The target is arsenate reductase from Alphaproteobacteria.

Target sequence: MITLYGIKTCETCRKATRALEEAGREVTVVDLRKDPPTTAFLEALIAAAPDKALNRSSATWRKLPDEEKARAETDLAGLLRDNPTLIKRPVIMDEDGGLYVGWNAETKFALGP

Starting binder sequence: NQEVEDVIDDILDDLYDLADELGVKEPAKSDDELKRRGERAIERLGKDYDASDVYNYVREAFFNQ

Predicted structure:
């Protein structure tokens, strides 16, 4: 069972789910807005992907006030908890608890669609 | 309204991620124009719009297709 963390409006998340299912993987989808991630999950994500967990390429990031952007250096887990759309999507957990961030060549190679 | 704004922001975040994966450094349109295109798409589709349809409209403008 693979767990995919995303949001309802994310086309990349839907495409990733379909690709994994077509490759024969069983996928459970968790909505980051509906089921806000715990601080423990966010800390594990940041530890696993310190450079990728925060989506600095997004319009969402660009719109943040400077004081909120500063929290990326002082309280990244709190910033992501308060603003789930800043989490780079999708986050995919494999059956062993390994975390993959983004639907990119590395993630596709690791998870096999 | 706020719901519409959230959907468009989500779509733009998604497209910027896709652009990064594809090596495309800048969209073909400004953020303001992309947002206006998303708003117009939702207006045309009506209250029961599908976010995937809005995504497709904005994607075409984002990549100039």
């Amino acid at each position: 069972m693979i767990t995919l963390y995303g949001i309802k409006t994310c086309e990349t998340c839907r495409k990733a789910t379909r690709a994994l299912e077509e490759a024969g993987r069983e996928v459970t989808v968790v909505d980051l807005r509906k089921d806000p991630p715990t601080t423990a999950f966010l800390e594990a994500l940041i530890a696993a992907a310190p450079d990728k967990a925060l989506n600095r390429s997004s319009a969402t990031w660009r719109k943040l006030p400077d004081e909120e952007k500063a929290r990326a250096e002082t309280d990244l887990a709190g910033l992501l908890r308060d603003n789930p759309t800043l989490i780079k999507r999708p986050v995919i957990m494999d059956e062993d608890g390994g975390l993959y961030v983004g639907w990119n060549a590395e993630t596709k190679f690791a998870l096999g669609p | 309204n706020q719901e519409v704004e959230d959907v468009i922001d989500d779509i733009l975040d998604d497209l910027y991620d896709l652009a990064d994966e594809l090596g495309v450094k800048e969209p073909a349109k400004s953020d303001d124009e992309l947002k206006r295109r998303g708003e117009r798409a939702i207006e045309r589709l009506g209250k029961d719009y599908d976010a995937s349809d809005v995504y497709n409209y904005v994607r075409e403008a984002f990549f100039n297709q």

All structures and effects on binding here are computed by a structure prediction model, not measured.

## Round 1: D20Y

Asp20, on the binder's first helix, only grazes the target's Ser57 and Lys88. The D20Y variant's predicted interaction loses strength against the starting design, which remains the reference. Tyr20 finds no lasting partner, and the binder's Glu21 leaves target Asn104. The ring seems to add bulk without a surface to rest on.

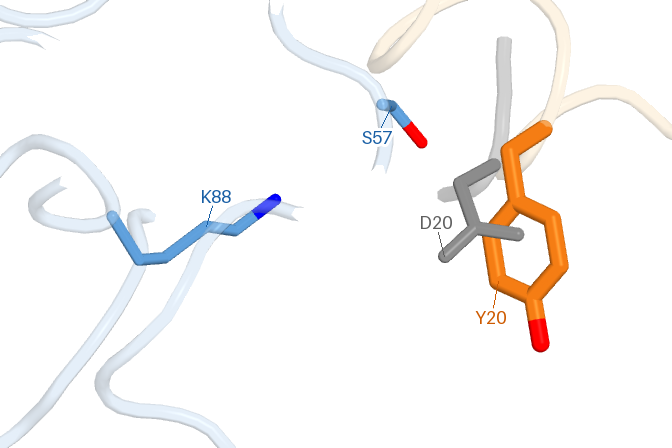
D20Y beside target Ser57 and Lys88, with the old side chain gray, the new one orange and target residues blue. These views use one predicted model apiece and draw its polar contacts as dashes; a bond that most other predictions lack is treated as absent in the text.

## Round 2: D9W and L12M

On the first helix, Asp9 forms a salt bridge with target Lys63, while Leu12 has no steady target contact. Bearing D9W and L12M, the binder is predicted to bind less strongly. Trp9 lies against the target's Ala59 and Lys63, and Met12 stays out of the interface. Packing may poorly repay the lost polar bond, though either replacement could be responsible.

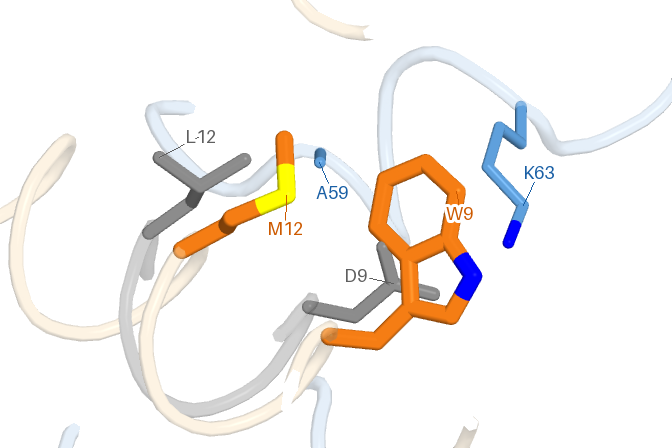
D9W and L12M, with target Ala59 and Lys63.

## Round 3: A51F

Ala51, on the binder's third helix, just brushes target Arg14. Taken alone, A51F may well bind more tightly than the reference, according to the model, and it is carried forward. Phe51 rests on the target's Lys8 and Thr9, and the binder's Asp50 gains a salt bridge to target Arg14. The ring probably covers loop surface that a methyl group cannot reach.

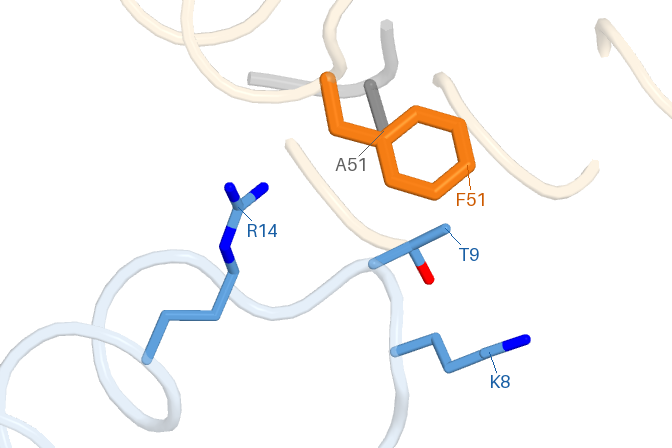
A51F with target Lys8, Thr9 and Arg14.

## Round 4: D10Q

The first helix's Asp10 sits against target Ile7 and Thr9, hydrogen-bonding to that threonine and pairing with target Arg33. The model suggests that D10Q leaves affinity far lower than before. It cannot place the variant with confidence. Glutamine is longer and uncharged, so the site likely depends on a short carboxylate.

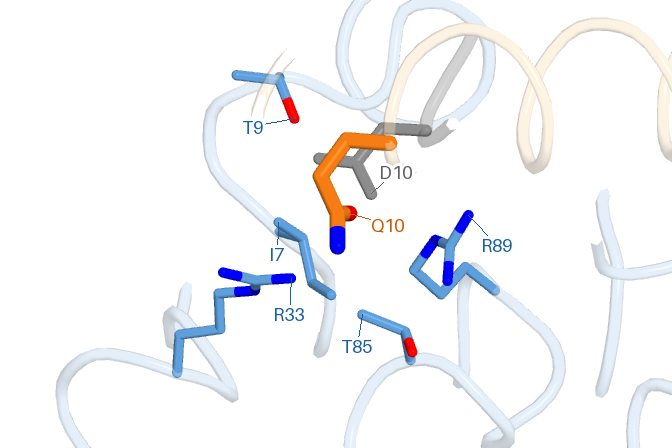
D10Q with target Ile7, Thr9, Arg33 and Arg89.

## Round 5: Y16N

Tyr16, on the first helix, leans on the target's Ser57 and Arg62. The Y16N variant's computed interaction is weaker than the reference's. Asn16 hydrogen-bonds to the Ser57 backbone but loses Arg62, while the binder's Phe51 shifts from target Lys8 to Glu11. A small amide apparently cannot replace the ring's broad contact.

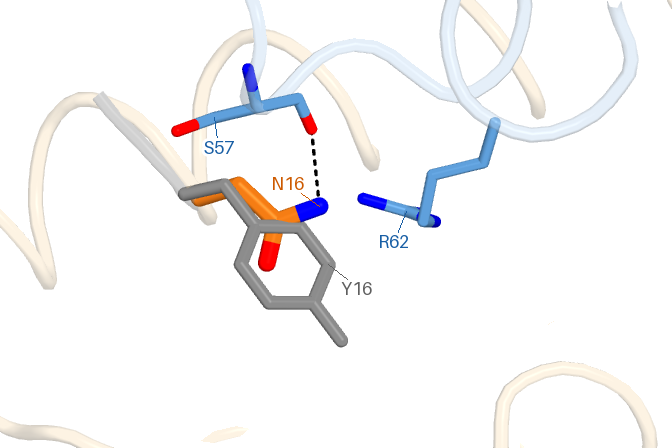
Y16N with target Ser57 and Arg62.

## Round 6: D10P and D17E

The binder's Asp10 holds target Ile7, Thr9 and Arg33, and Asp17, two turns along, bonds to target Asn55 and Lys88. With D10P and D17E, the binder is expected to bind much less strongly. Glu17 keeps both partners, but Pro10 merely touches Thr9. Proline removes the charge and can distort a helix, making it the likelier cause.

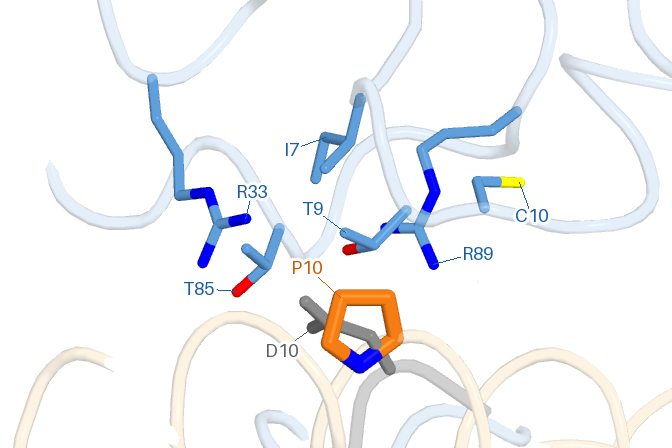
D10P with target Ile7, Thr9, Arg33 and Arg89.

## Round 7: D17E and S52Q

The binder's Asp17 hydrogen-bonds to target Asn55 and forms a salt bridge with Lys88, while Ser52, on the third helix, hydrogen-bonds to target Glu11. In the model, D17E with S52Q may well bind about as tightly as the reference, which is retained. Glu17 loses Asn55 but keeps Lys88, and Gln52 still reaches Glu11. The longer side chains seem to do much the same work.

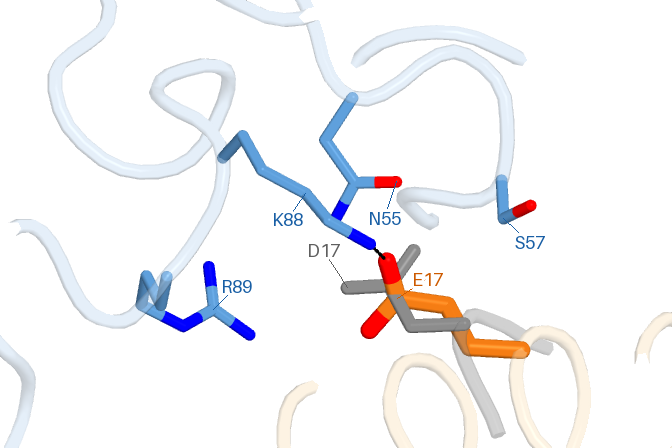
D17E with target Asn55, Ser57, Lys88 and Arg89.

## Round 8: D14K and Y55N

The first helix's Asp14 touches target Cys10 and hydrogen-bonds to the backbone of Glu11, the target residue on which the third helix's Tyr55 rests. The model suggests that D14K with Y55N lowers affinity sharply. No reliable complex emerges. Charge reversal near target Arg89 and loss of the ring could both contribute.

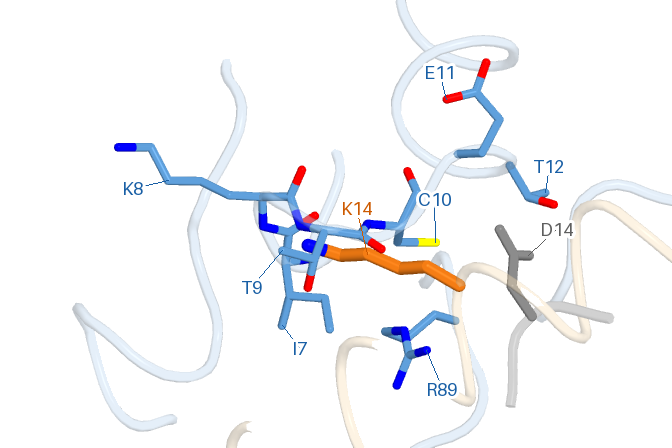
D14K laid onto the reference pose, with target Cys10, Glu11, Thr12 and Arg89.

## Round 9: D9Q and D17Q

The binder's Asp9 touches target Ala59 and pairs with Lys63, and its Asp17 bonds to target Asn55 and Lys88. The predicted interaction of the D9Q and D17Q variant gains greatly in strength, and it becomes the reference.

Gln9 hydrogen-bonds to target Thr60 and Lys63. Gln17 lies along target Lys88 and hydrogen-bonds to the Arg89 backbone. Between them, the binder's Asp13 gains bonds to target Asn55 and Thr60. Amides can donate hydrogen bonds as well as accept them, which may seat the helix better, but this round cannot divide the credit.

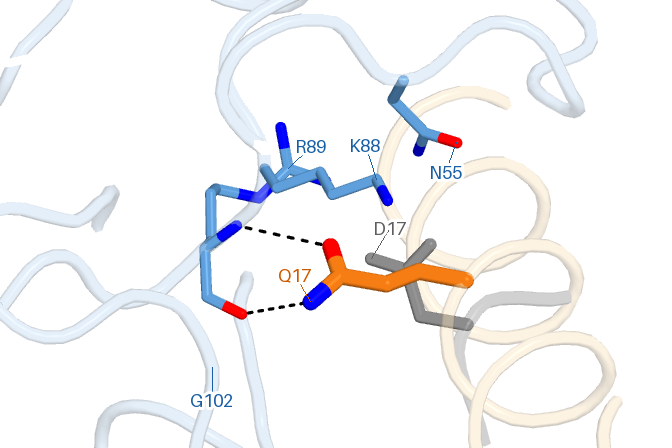
D17Q with target Asn55, Lys88, Arg89 and Gly102.

## Round 10: D31E and K35R

On the binder's second helix, Asp31 forms a salt bridge with target Arg62, and Lys35 sits near the like-charged target Lys63. Bearing D31E and K35R, the binder is predicted to bind more strongly, so both are carried forward. Glu31 keeps the bridge, Arg35 remains near Lys63, and the binder's Phe51 moves from target Glu11 to Lys8. These contacts do not clearly explain the gain.

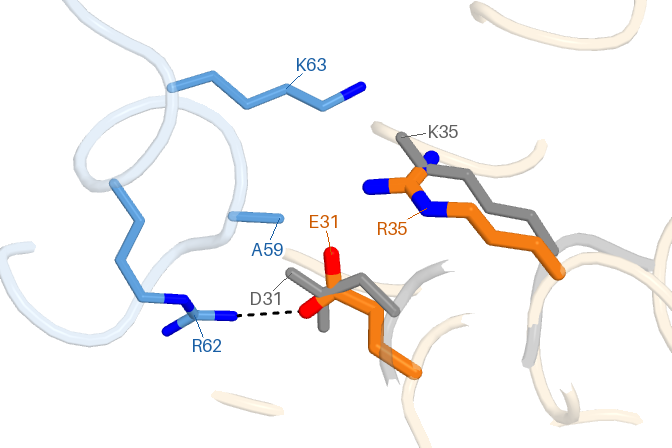
D31E and K35R with target Ala59, Arg62 and Lys63.

## Round 11: D13S

The first helix's Asp13 rests on target Ser58 and hydrogen-bonds to the Ala59 and Thr60 backbone and the Thr60 side chain, while its own backbone bonds to target Asn55. On its own, D13S is expected to bind far less tightly than the reference. The model finds no convincing placement. Serine probably lacks the reach and charge to cap the start of this target helix.

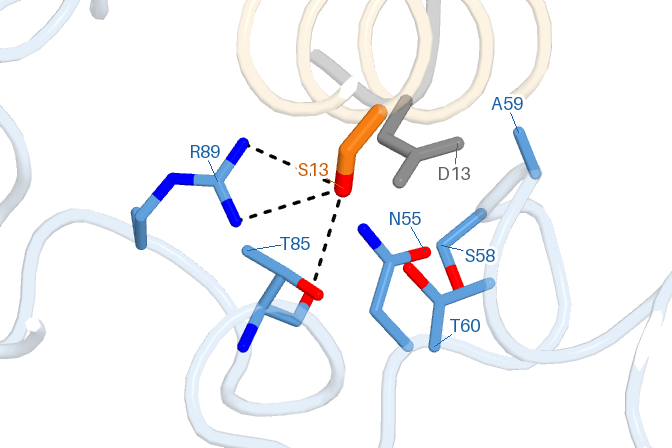
D13S with target Asn55, Ser58, Ala59 and Thr60.

## Round 12: Q17D

The binder's Gln17 lies along target Lys88 and bonds to the Arg89 backbone. The model suggests that Q17D leaves affinity much lower. Asp17 restores the Lys88 salt bridge but loses that backbone bond. The binder's Asp10 and Asp13 also lose bonds to target Arg89 and Asn55, respectively. This isolates Gln17 as important, probably because its amide can donate a hydrogen bond where a carboxylate cannot.

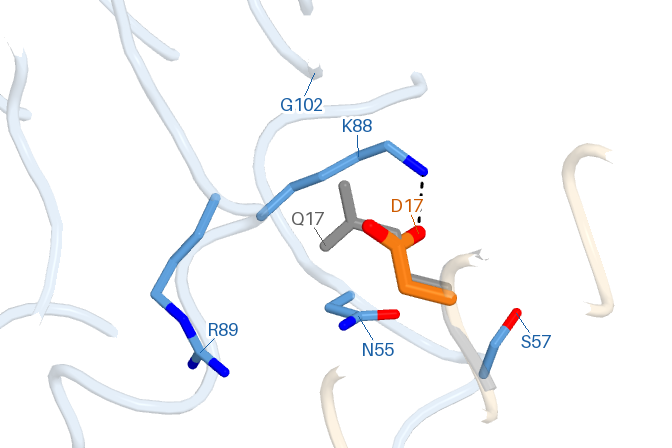
Q17D with target Asn55, Lys88 and Arg89.

## Round 13: Q17K

Q17K replaces the same binder glutamine, which contacts target Lys88 and the Arg89 backbone. The variant's computed interaction falls far below the reference's. Its position on the target is uncertain. Lysine can donate hydrogen bonds, but those two positive neighbours likely repel it.

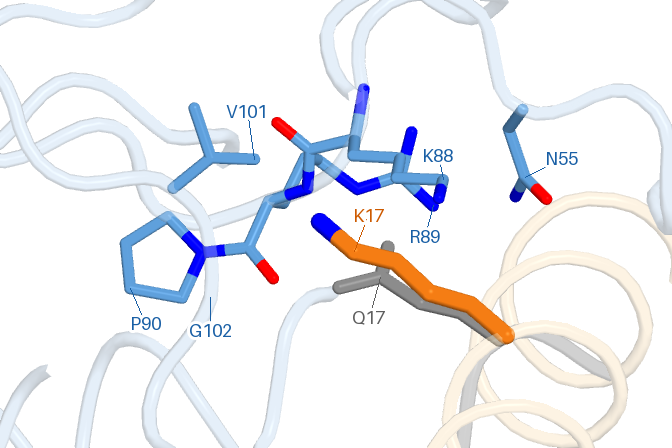
Q17K laid onto the reference pose, with target Asn55, Lys88 and Arg89.

## Round 14: D14Q

The binder's Asp14 now touches target Cys10 and forms a salt bridge with Arg89. Bearing D14Q, the binder is predicted to bind much less strongly. Gln14 contacts Cys10 and hydrogen-bonds to target Thr12, but the bridge disappears, and the binder's Val7 leaves target Thr9. Negative charge appears to matter here, consistent with round 8.

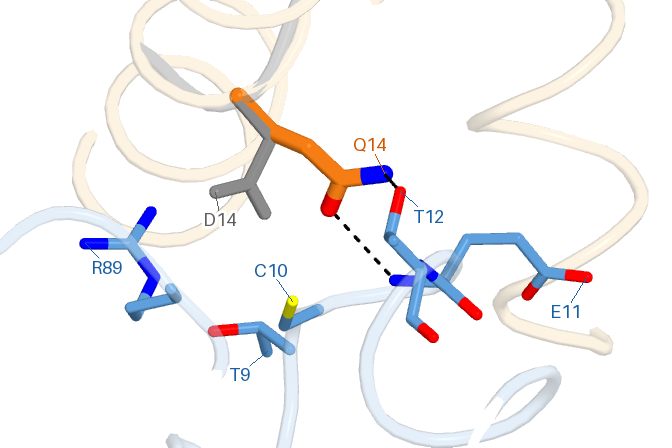
D14Q with target Cys10, Thr12 and Arg89.

## Round 15: D13E and E31D

The binder's Asp13 engages target Asn55 and Ser58 through Thr60, while its Glu31 pairs with target Arg62. Together, D13E and E31D are expected to bind far less tightly than the reference. The model settles on no dependable arrangement. Asp31 served in earlier references, so suspicion falls on Glu13, which keeps the charge but may overshoot its partners.

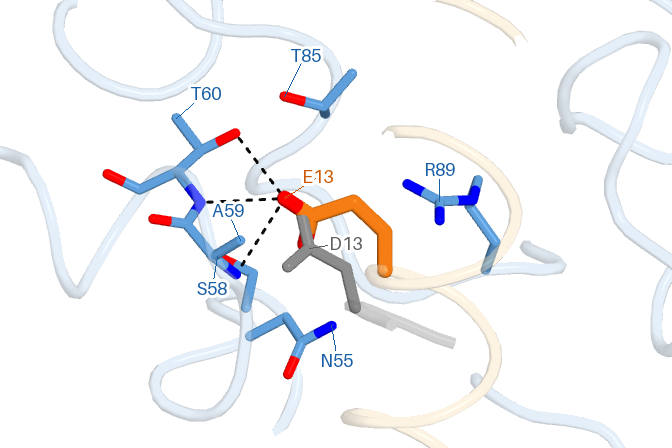
D13E with target Asn55, Ser58, Ala59 and Thr60.

## Round 16: Y55Q

Tyr55, on the binder's third helix, rests on target Glu11. The model suggests that Y55Q leaves affinity lower than before. Gln55 still touches Glu11, but the binder's Ser52 loses its hydrogen bond to that residue. The rigid ring may help hold Glu11 in place.

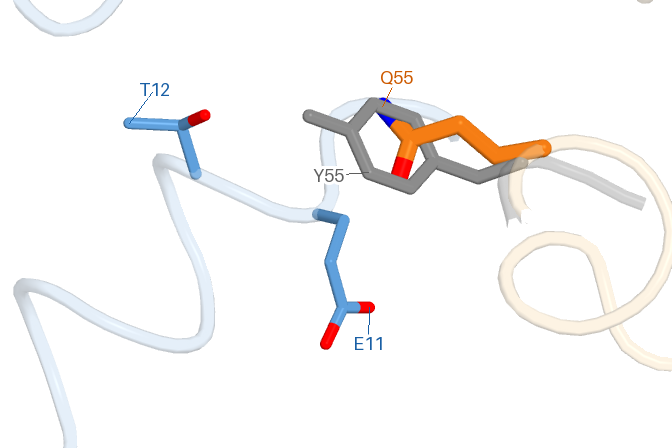
Y55Q with target Glu11 and Thr12.

## The resulting design

The best design is the reference from round 10, carrying D9Q, D17Q, D31E, K35R and A51F. Its interface is confidently modelled, and it is predicted to bind far better than the start.

Final binder sequence: NQEVEDVIQDILDDLYQLADELGVKEPAKSEDELRRRGERAIERLGKDYDFSDVYNYVREAFFNQ

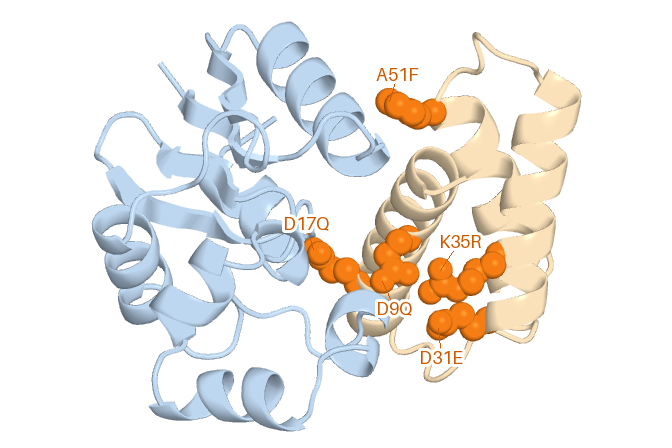
The whole final complex, with the target pale blue, the binder pale orange and side chains that differ from the start as orange spheres.

The predictions favor a first helix anchored by aspartates: binder Asp10 at target Thr9 and Arg33, Asp13 at target Ala59 and Thr60, and Asp14 at target Cys10 and Arg89. At binder position 17 they favor a neutral glutamine reaching the target's Arg89 backbone. They also favor aromatic rings at binder position 16 against target Ser57 and Arg62, at 51 against Lys8 and Thr9, and at 55 against Glu11. Gln9, Glu31 and Arg35 belong to the favored binder, but none was tested alone.

The predictions argue against neutralizing or resizing the anchoring aspartates, placing aspartate or lysine at position 17, trading the tyrosines for amides, or adding a tyrosine at position 20.